User: A tyrosine in a loop rich in isoleucine and proline marks this site on a cyanovirin-N domain-containing protein from Podosporaceae. How does this nanobody meet it?

Target: MQLSTLLVGALSLLAPGASAWSLTGYMDVQNCNVQSQSNYRIIEGASNLNSCFNFQQSMPGTSCRAYSNGGLNYGTCTSPGPAGPISVRARGTCRVYAEPNCQGTSKLVNHLQCAQLPGPMLIIPYQIVNSFTCTGK

Starting nanobody: QVQLQESGGGLVQAGGSLRLSCVASGRTISTDTMVWFRQAPGKERKFVAAIKGDKTEYAESVKGRFTISRDNAKNTVHLQMNSLKPEDTAVYYCHSIDSKTGRHYWGKGTQVTVSS

Advisor: The structures and binding effects discussed here are all computed, not measured. Numbering runs sequentially along each chain, not by an antibody scheme.

That tyrosine, target Y126, meets H95, I97 and H104 of the binder's CDR3, whose backbone also hydrogen-bonds to target D28 and Q30. The binder's CDR1, CDR2 and framework F47 cover the hydrophobic stretch from target M121 to I124, while binder F37 and W106 rest against target I128. This design is the current lead until another beats it.

User: What does A50M+Y58D+I97V+T101S do in the first round?

Advisor: The predicted effect is strongly negative. Binder A50 sits against target I123 and I124, and I97 against Y126, while Y58 and T101 only graze target M121 and Q35. The variant cannot be placed reliably. Methionine may crowd a space suited to alanine, but no single mutation can be blamed.

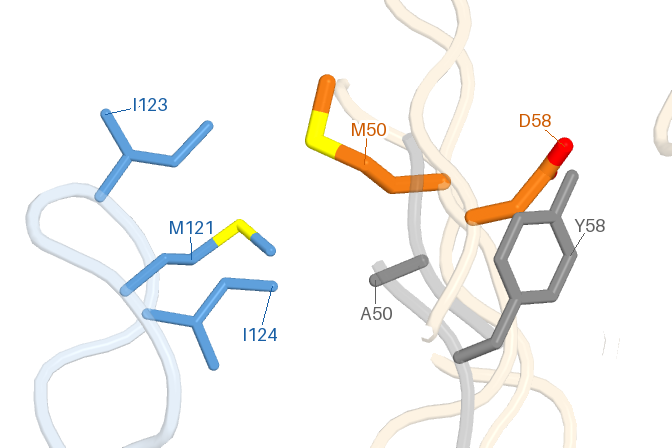
A50M+Y58D beside target M121, I123 and I124, with old side chains gray, new ones orange and target residues blue. These views use one predicted model apiece and draw its polar contacts as dashes; the description keeps to bonds found in a majority of the models.

User: And I97R alone?

Advisor: It is predicted to destabilize the complex. Arginine keeps isoleucine's contact with target Y126, reaches P125 and hydrogen-bonds to Q30, while binder T33 gains a bond to the target I123 backbone. These gains do not explain the result, though partly burying a charge may carry a cost.

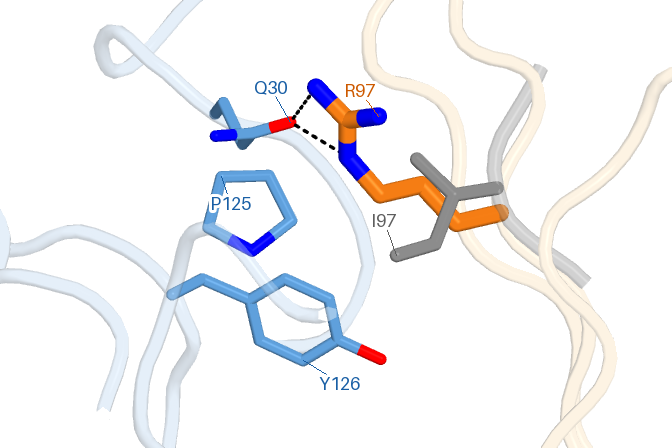
I97R with target Q30, P125 and Y126.

User: What about T101S?

Advisor: The predicted effect is neutral, so the lead stays. Threonine skims target Q35, and serine hydrogen-bonds to it through its own backbone. The lost methyl group seems to matter little.

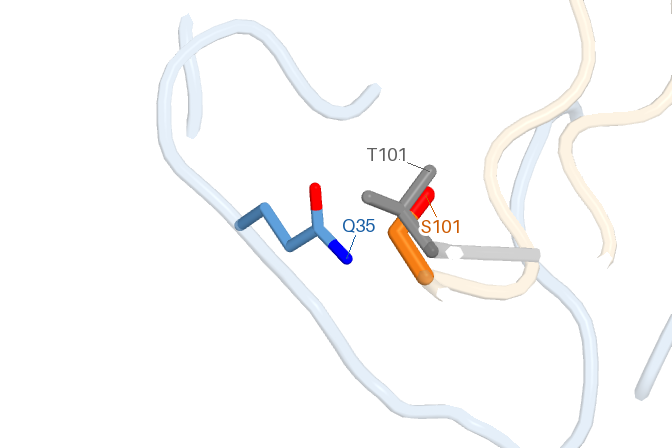
T101S next to target Q35.

User: How does D54S+I97R+T101S+G102K fare?

Advisor: This set is predicted to stabilize the complex and becomes the current lead. Binder K102 keeps glycine's backbone bond with target Q30 and adds side-chain packing there. R97 again engages target Q30, P125 and Y126, S101 grazes Q35, and position 54 has no lasting contact before or after. Binder T33 gains a bond to the target I123 backbone, while E57 loses its own, along with its packing against target L122.

Since neither I97R nor T101S helps alone, the lysine packing is a plausible contributor, but it cannot be separated from D54S or a combined effect.

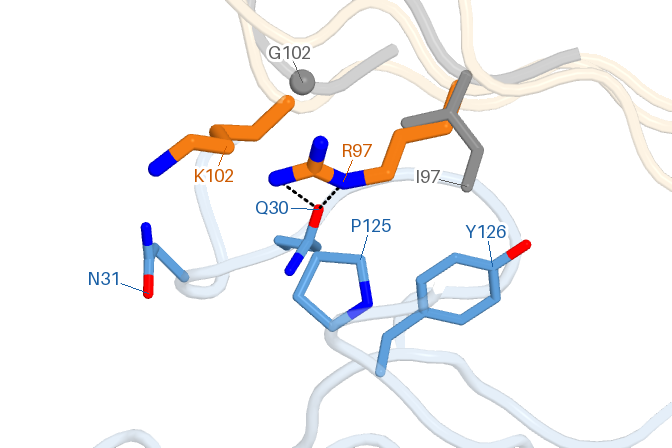
I97R+G102K among target Q30, N31, P125 and Y126.

User: What happens with R103L on that lead?

Advisor: It has a large negative predicted effect. Binder R103 lies against target Q35, and with leucine no dependable binding arrangement emerges. A shorter, nonpolar side chain probably suits this polar patch poorly.

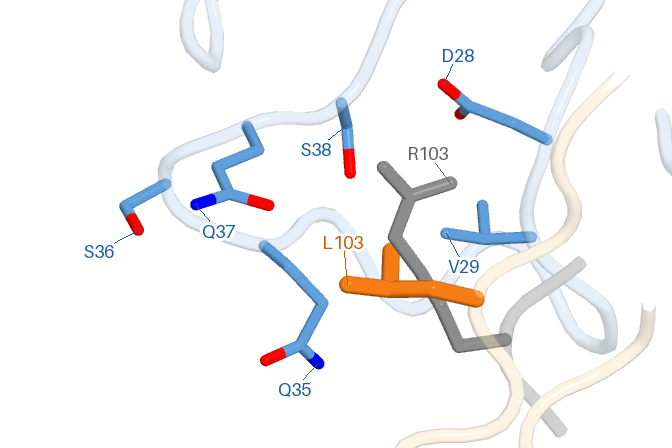
R103L near target D28, Q35 and S36.

User: And T56K+E57N+H95Y+R103N?

Advisor: These mutations are predicted to destabilize the complex greatly. In the lead, binder T56 brushes target I123, E57 lies against M121 and I123, H95 hydrogen-bonds to Y126, and R103 meets Q35. The new contacts are too uncertain to describe. Losing the arginine may contribute, as the previous round suggests.

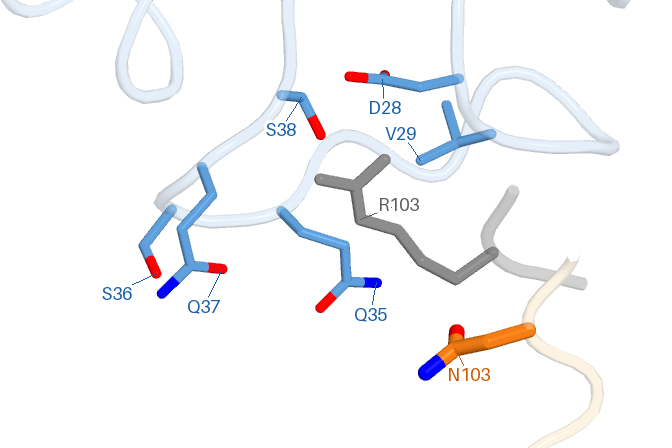
R103N with target D28, Q35 and S36.

User: What comes of K55I+K100S+S101T+K102Y?

Advisor: The predicted effect is negative. Binder position 55 still touches target I123, 100 has no steady partner, 101 skims Q35, and Y102 retains lysine's contacts with Q30. Binder T33 and E57 even gain contacts with the target's hydrophobic loop, so contacts offer no explanation. The loss of lysine charges is one possibility.

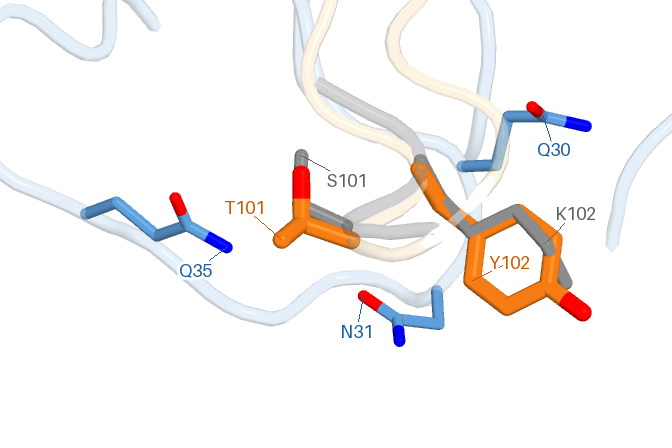
K102Y+S101T beside target Q30, N31 and Q35.

User: How about T33Y+K52Q+R103S+H104N?

Advisor: Severe destabilization is predicted, with no trustworthy placement of the binder. Its T33 and K52 normally hold target I123, and R103 meets Q35. Binder H104 fits among target D28, Q30, I86 and Y126, hydrogen-bonding to D28 and Q30. Asparagine may not replace the ring's packing, though this round alters both sides of the interface at once.

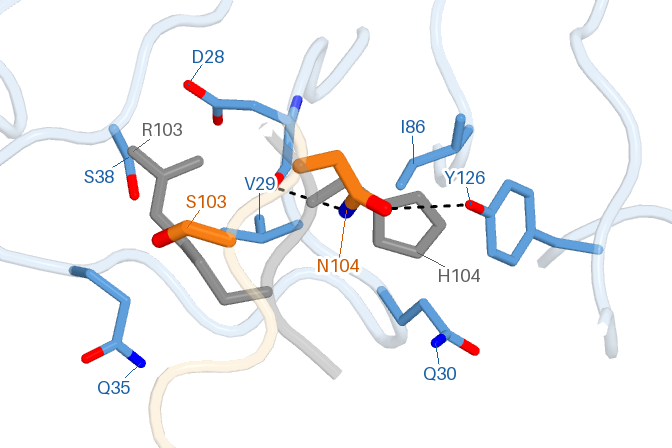
H104N+R103S amid target D28, Q30, Q35, I86 and Y126.

User: What does D98N do?

Advisor: Its predicted effect is positive, and it joins the current lead. Neither aspartate nor asparagine touches the target steadily. Elsewhere, the backbone of binder V2 gains a hydrogen bond to target Q37, and binder R45 reaches target I128. The benefit therefore looks indirect: removing a negative charge while keeping the shape may change how CDR3 settles.

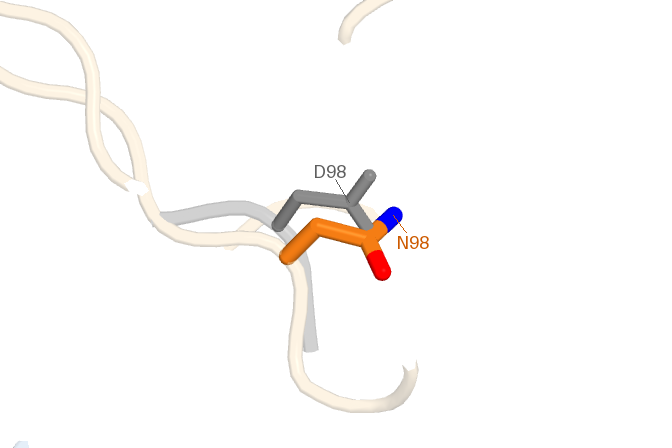
D98N, with no target residue near enough to draw.

User: And I51T?

Advisor: Essentially no change is predicted, and the mutation is not kept. Either side chain only brushes target I123, so the interface seems to depend little on this position.

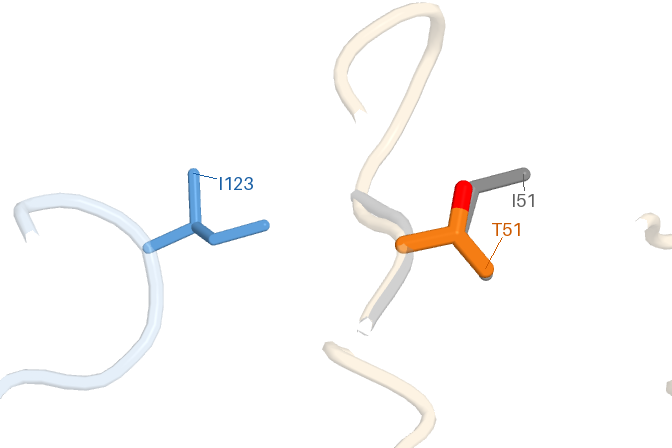
I51T near target I123.

User: What is the result of R103F?

Advisor: It is predicted to destabilize the complex sharply. In the current lead, binder R103 forms a salt bridge with target D28, hydrogen-bonds to the backbones of D28 and S36, and lies along D28 and Q35. Phenylalanine supplies bulk without the charge or side-chain hydrogen-bond donors, which probably explains why the variant finds no convincing fit.

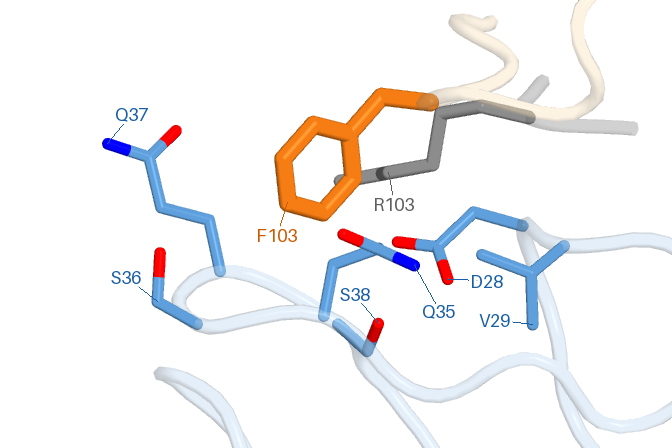
R103F facing target D28, Q35 and S36.

User: How does A50F+E57M+H95Y+R103Y compare with the lead?

Advisor: The predicted effect is heavily negative, and the binding geometry is unresolved. Binder A50 and E57 normally cover the target's hydrophobic loop, H95 bonds to target Y126, and R103 pairs with D28. Tyrosine cannot restore that salt bridge, and larger rings at 50 and 95 may crowd the interface, but their shares are unknown.

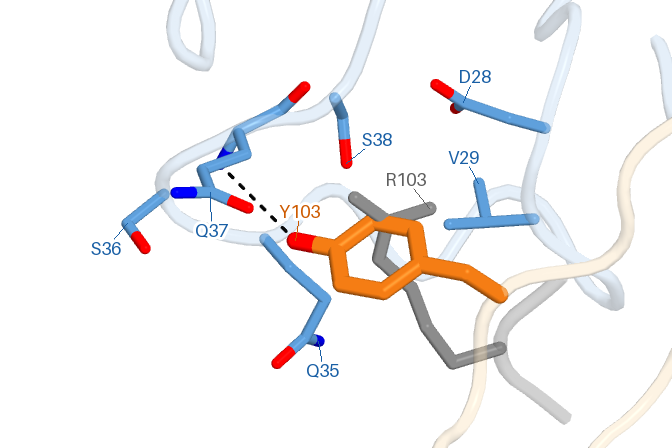
R103Y alongside target D28, Q35 and S36.

User: What about Y105N?

Advisor: This mutation is predicted to destabilize the complex. Binder Y105 lightly touches target Q37, whereas asparagine makes no lasting contact. Binder V2 also loses its bond to target Q37, R45 its packing against P82, and R103 its bond to the D28 backbone. The ring may help position other binder residues.

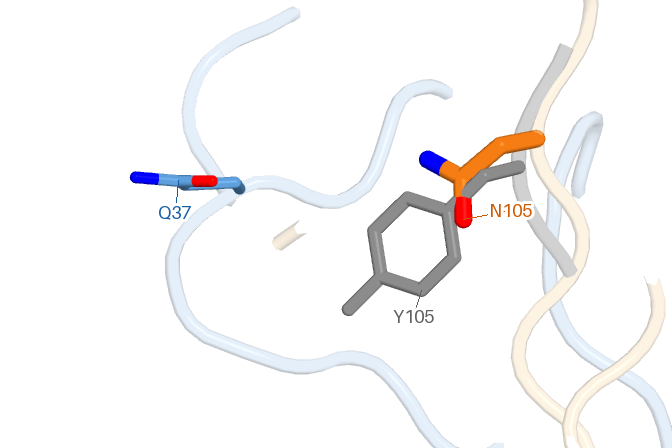
Y105N beside target Q37.

User: And K55W+H95I+R97F+K102L?

Advisor: A strongly negative effect is predicted. Binder K55 rests on target I123, H95 bonds to Y126, and R97 and K102 engage Q30. No reliable complex is modelled for the variant. Its hydrophobic replacements cannot make the side-chain hydrogen bonds of H95 and R97 and also remove positive charge, and either loss could matter.

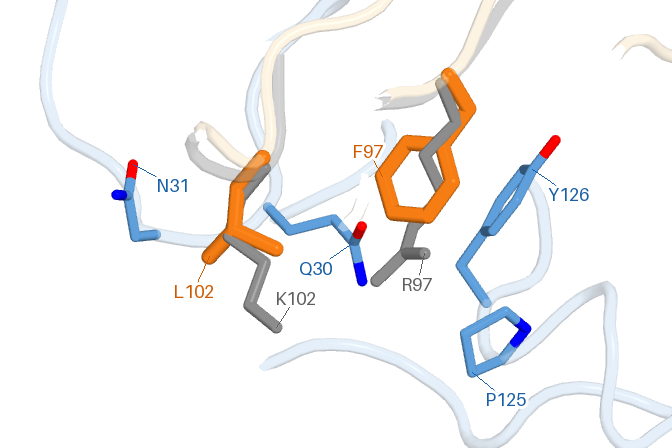
K102L+R97F laid onto the lead's pose, with target Q30, N31, P125 and Y126.

User: What does K102Y do by itself?

Advisor: It is predicted to destabilize the complex markedly. Tyrosine preserves the backbone bond and packing with target Q30, but binder V2 loses its bond to target Q37 and R103 its packing against Q35. The ring may shift nearby parts of the interface. The earlier set containing K102Y suffers less, so the penalty may depend on the surrounding sequence.

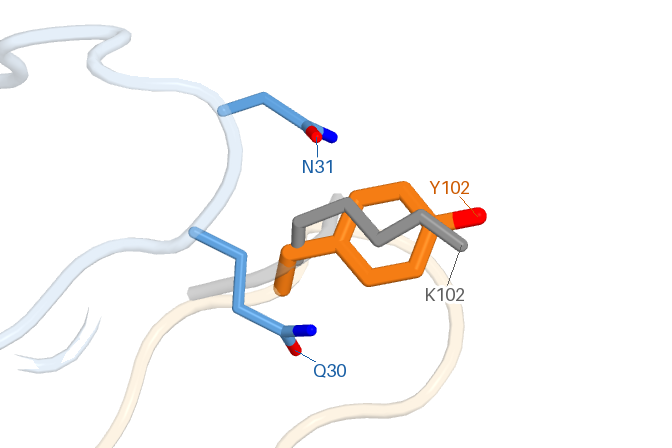
K102Y with target Q30 and N31.

User: How does T33I+R97K+K100S+K102R turn out?

Advisor: The predicted effect is large and negative. Binder I33 lacks threonine's hydroxyl and loses the bond to the target I123 backbone. K97 keeps target Q30 and Y126 but loses P125, and position 100 still has no steady partner. R102 gives up the backbone bond with target Q30 and merely skims D28 through N31.

Binder Q1 and V2 lose contacts with target Q37, and R45 with I128, although E57 gains bonds to the hydrophobic loop. Preserving charge at 97 and 102 does not ensure the same contacts in this combination.

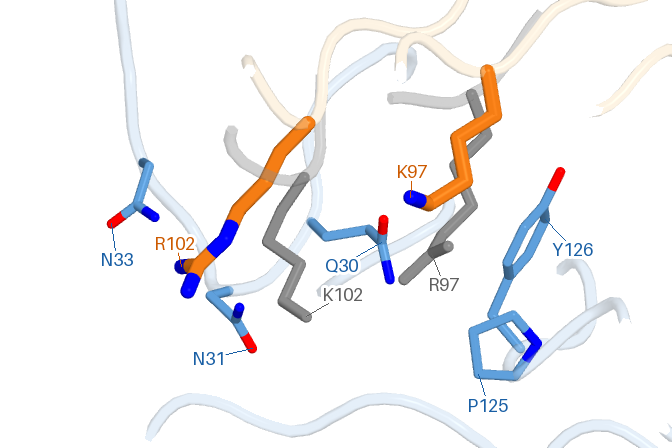
R97K+K102R among target Q30, N31, N33, P125 and Y126.

User: And V35I+K52L+K102I+R103L?

Advisor: Together they are predicted to destabilize the complex severely, leaving the binder's position uncertain. In the lead, binder V35 grazes target Y126, K52 meets I123, K102 holds Q30, and R103 pairs with D28. R103L alone is very damaging in an earlier lead, so it could suffice here.

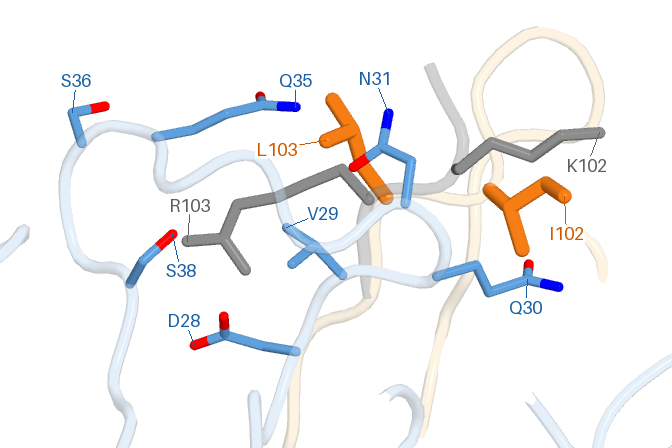
R103L+K102I laid onto the lead's pose, near target D28, Q30, Q35 and S36.

User: Which design is best overall?

Advisor: It is the current lead, carrying D54S+I97R+D98N+T101S+G102K: QVQLQESGGGLVQAGGSLRLSCVASGRTISTDTMVWFRQAPGKERKFVAAIKGSKTEYAESVKGRFTISRDNAKNTVHLQMNSLKPEDTAVYYCHSRNSKSKRHYWGKGTQVTVSS

Its predicted binding is far better than that of the starting design, with moderate confidence in the modelled interface.

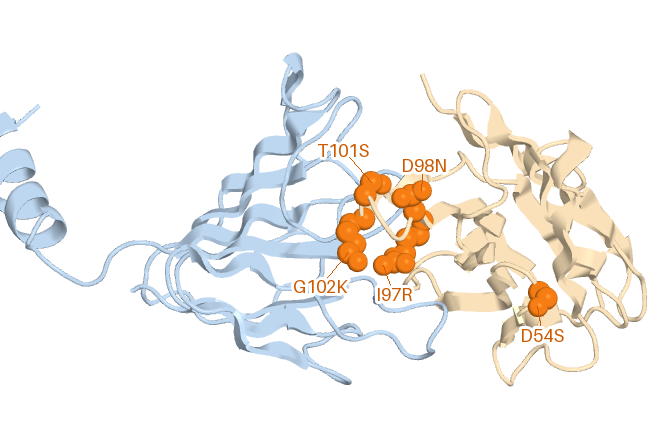
The whole final complex, with the target pale blue, the binder pale orange and side chains that differ from the start as orange spheres.

User: What does this target want from a binder?

Advisor: The predictions favor a polar, positively charged CDR3 against target D28, Q30 and Q35. The clearest preferences are arginine at binder 103, pairing with target D28, and lysine at 102, lying along Q30. Binder H95, R97 and H104 surround target Y126, although the histidines are never changed alone and R97 is kept only as part of a combination. Nearby, the predictions prefer asparagine to aspartate at binder 98 and tyrosine to asparagine at 105, despite little direct contact.

The favored design also covers target M121, I123 and I124 with binder F47, a small A50 and the long side chains of K52, K55 and E57, while T33 bonds to the I123 backbone. Aromatic binder F37 and W106 cover target I128. These roles rest on modelled contacts rather than isolated mutations.

The predictions disfavor leucine or phenylalanine at binder 103, tyrosine at 102, and sets of mutations that trade CDR3's charged and hydrogen-bonding side chains for hydrophobic bulk.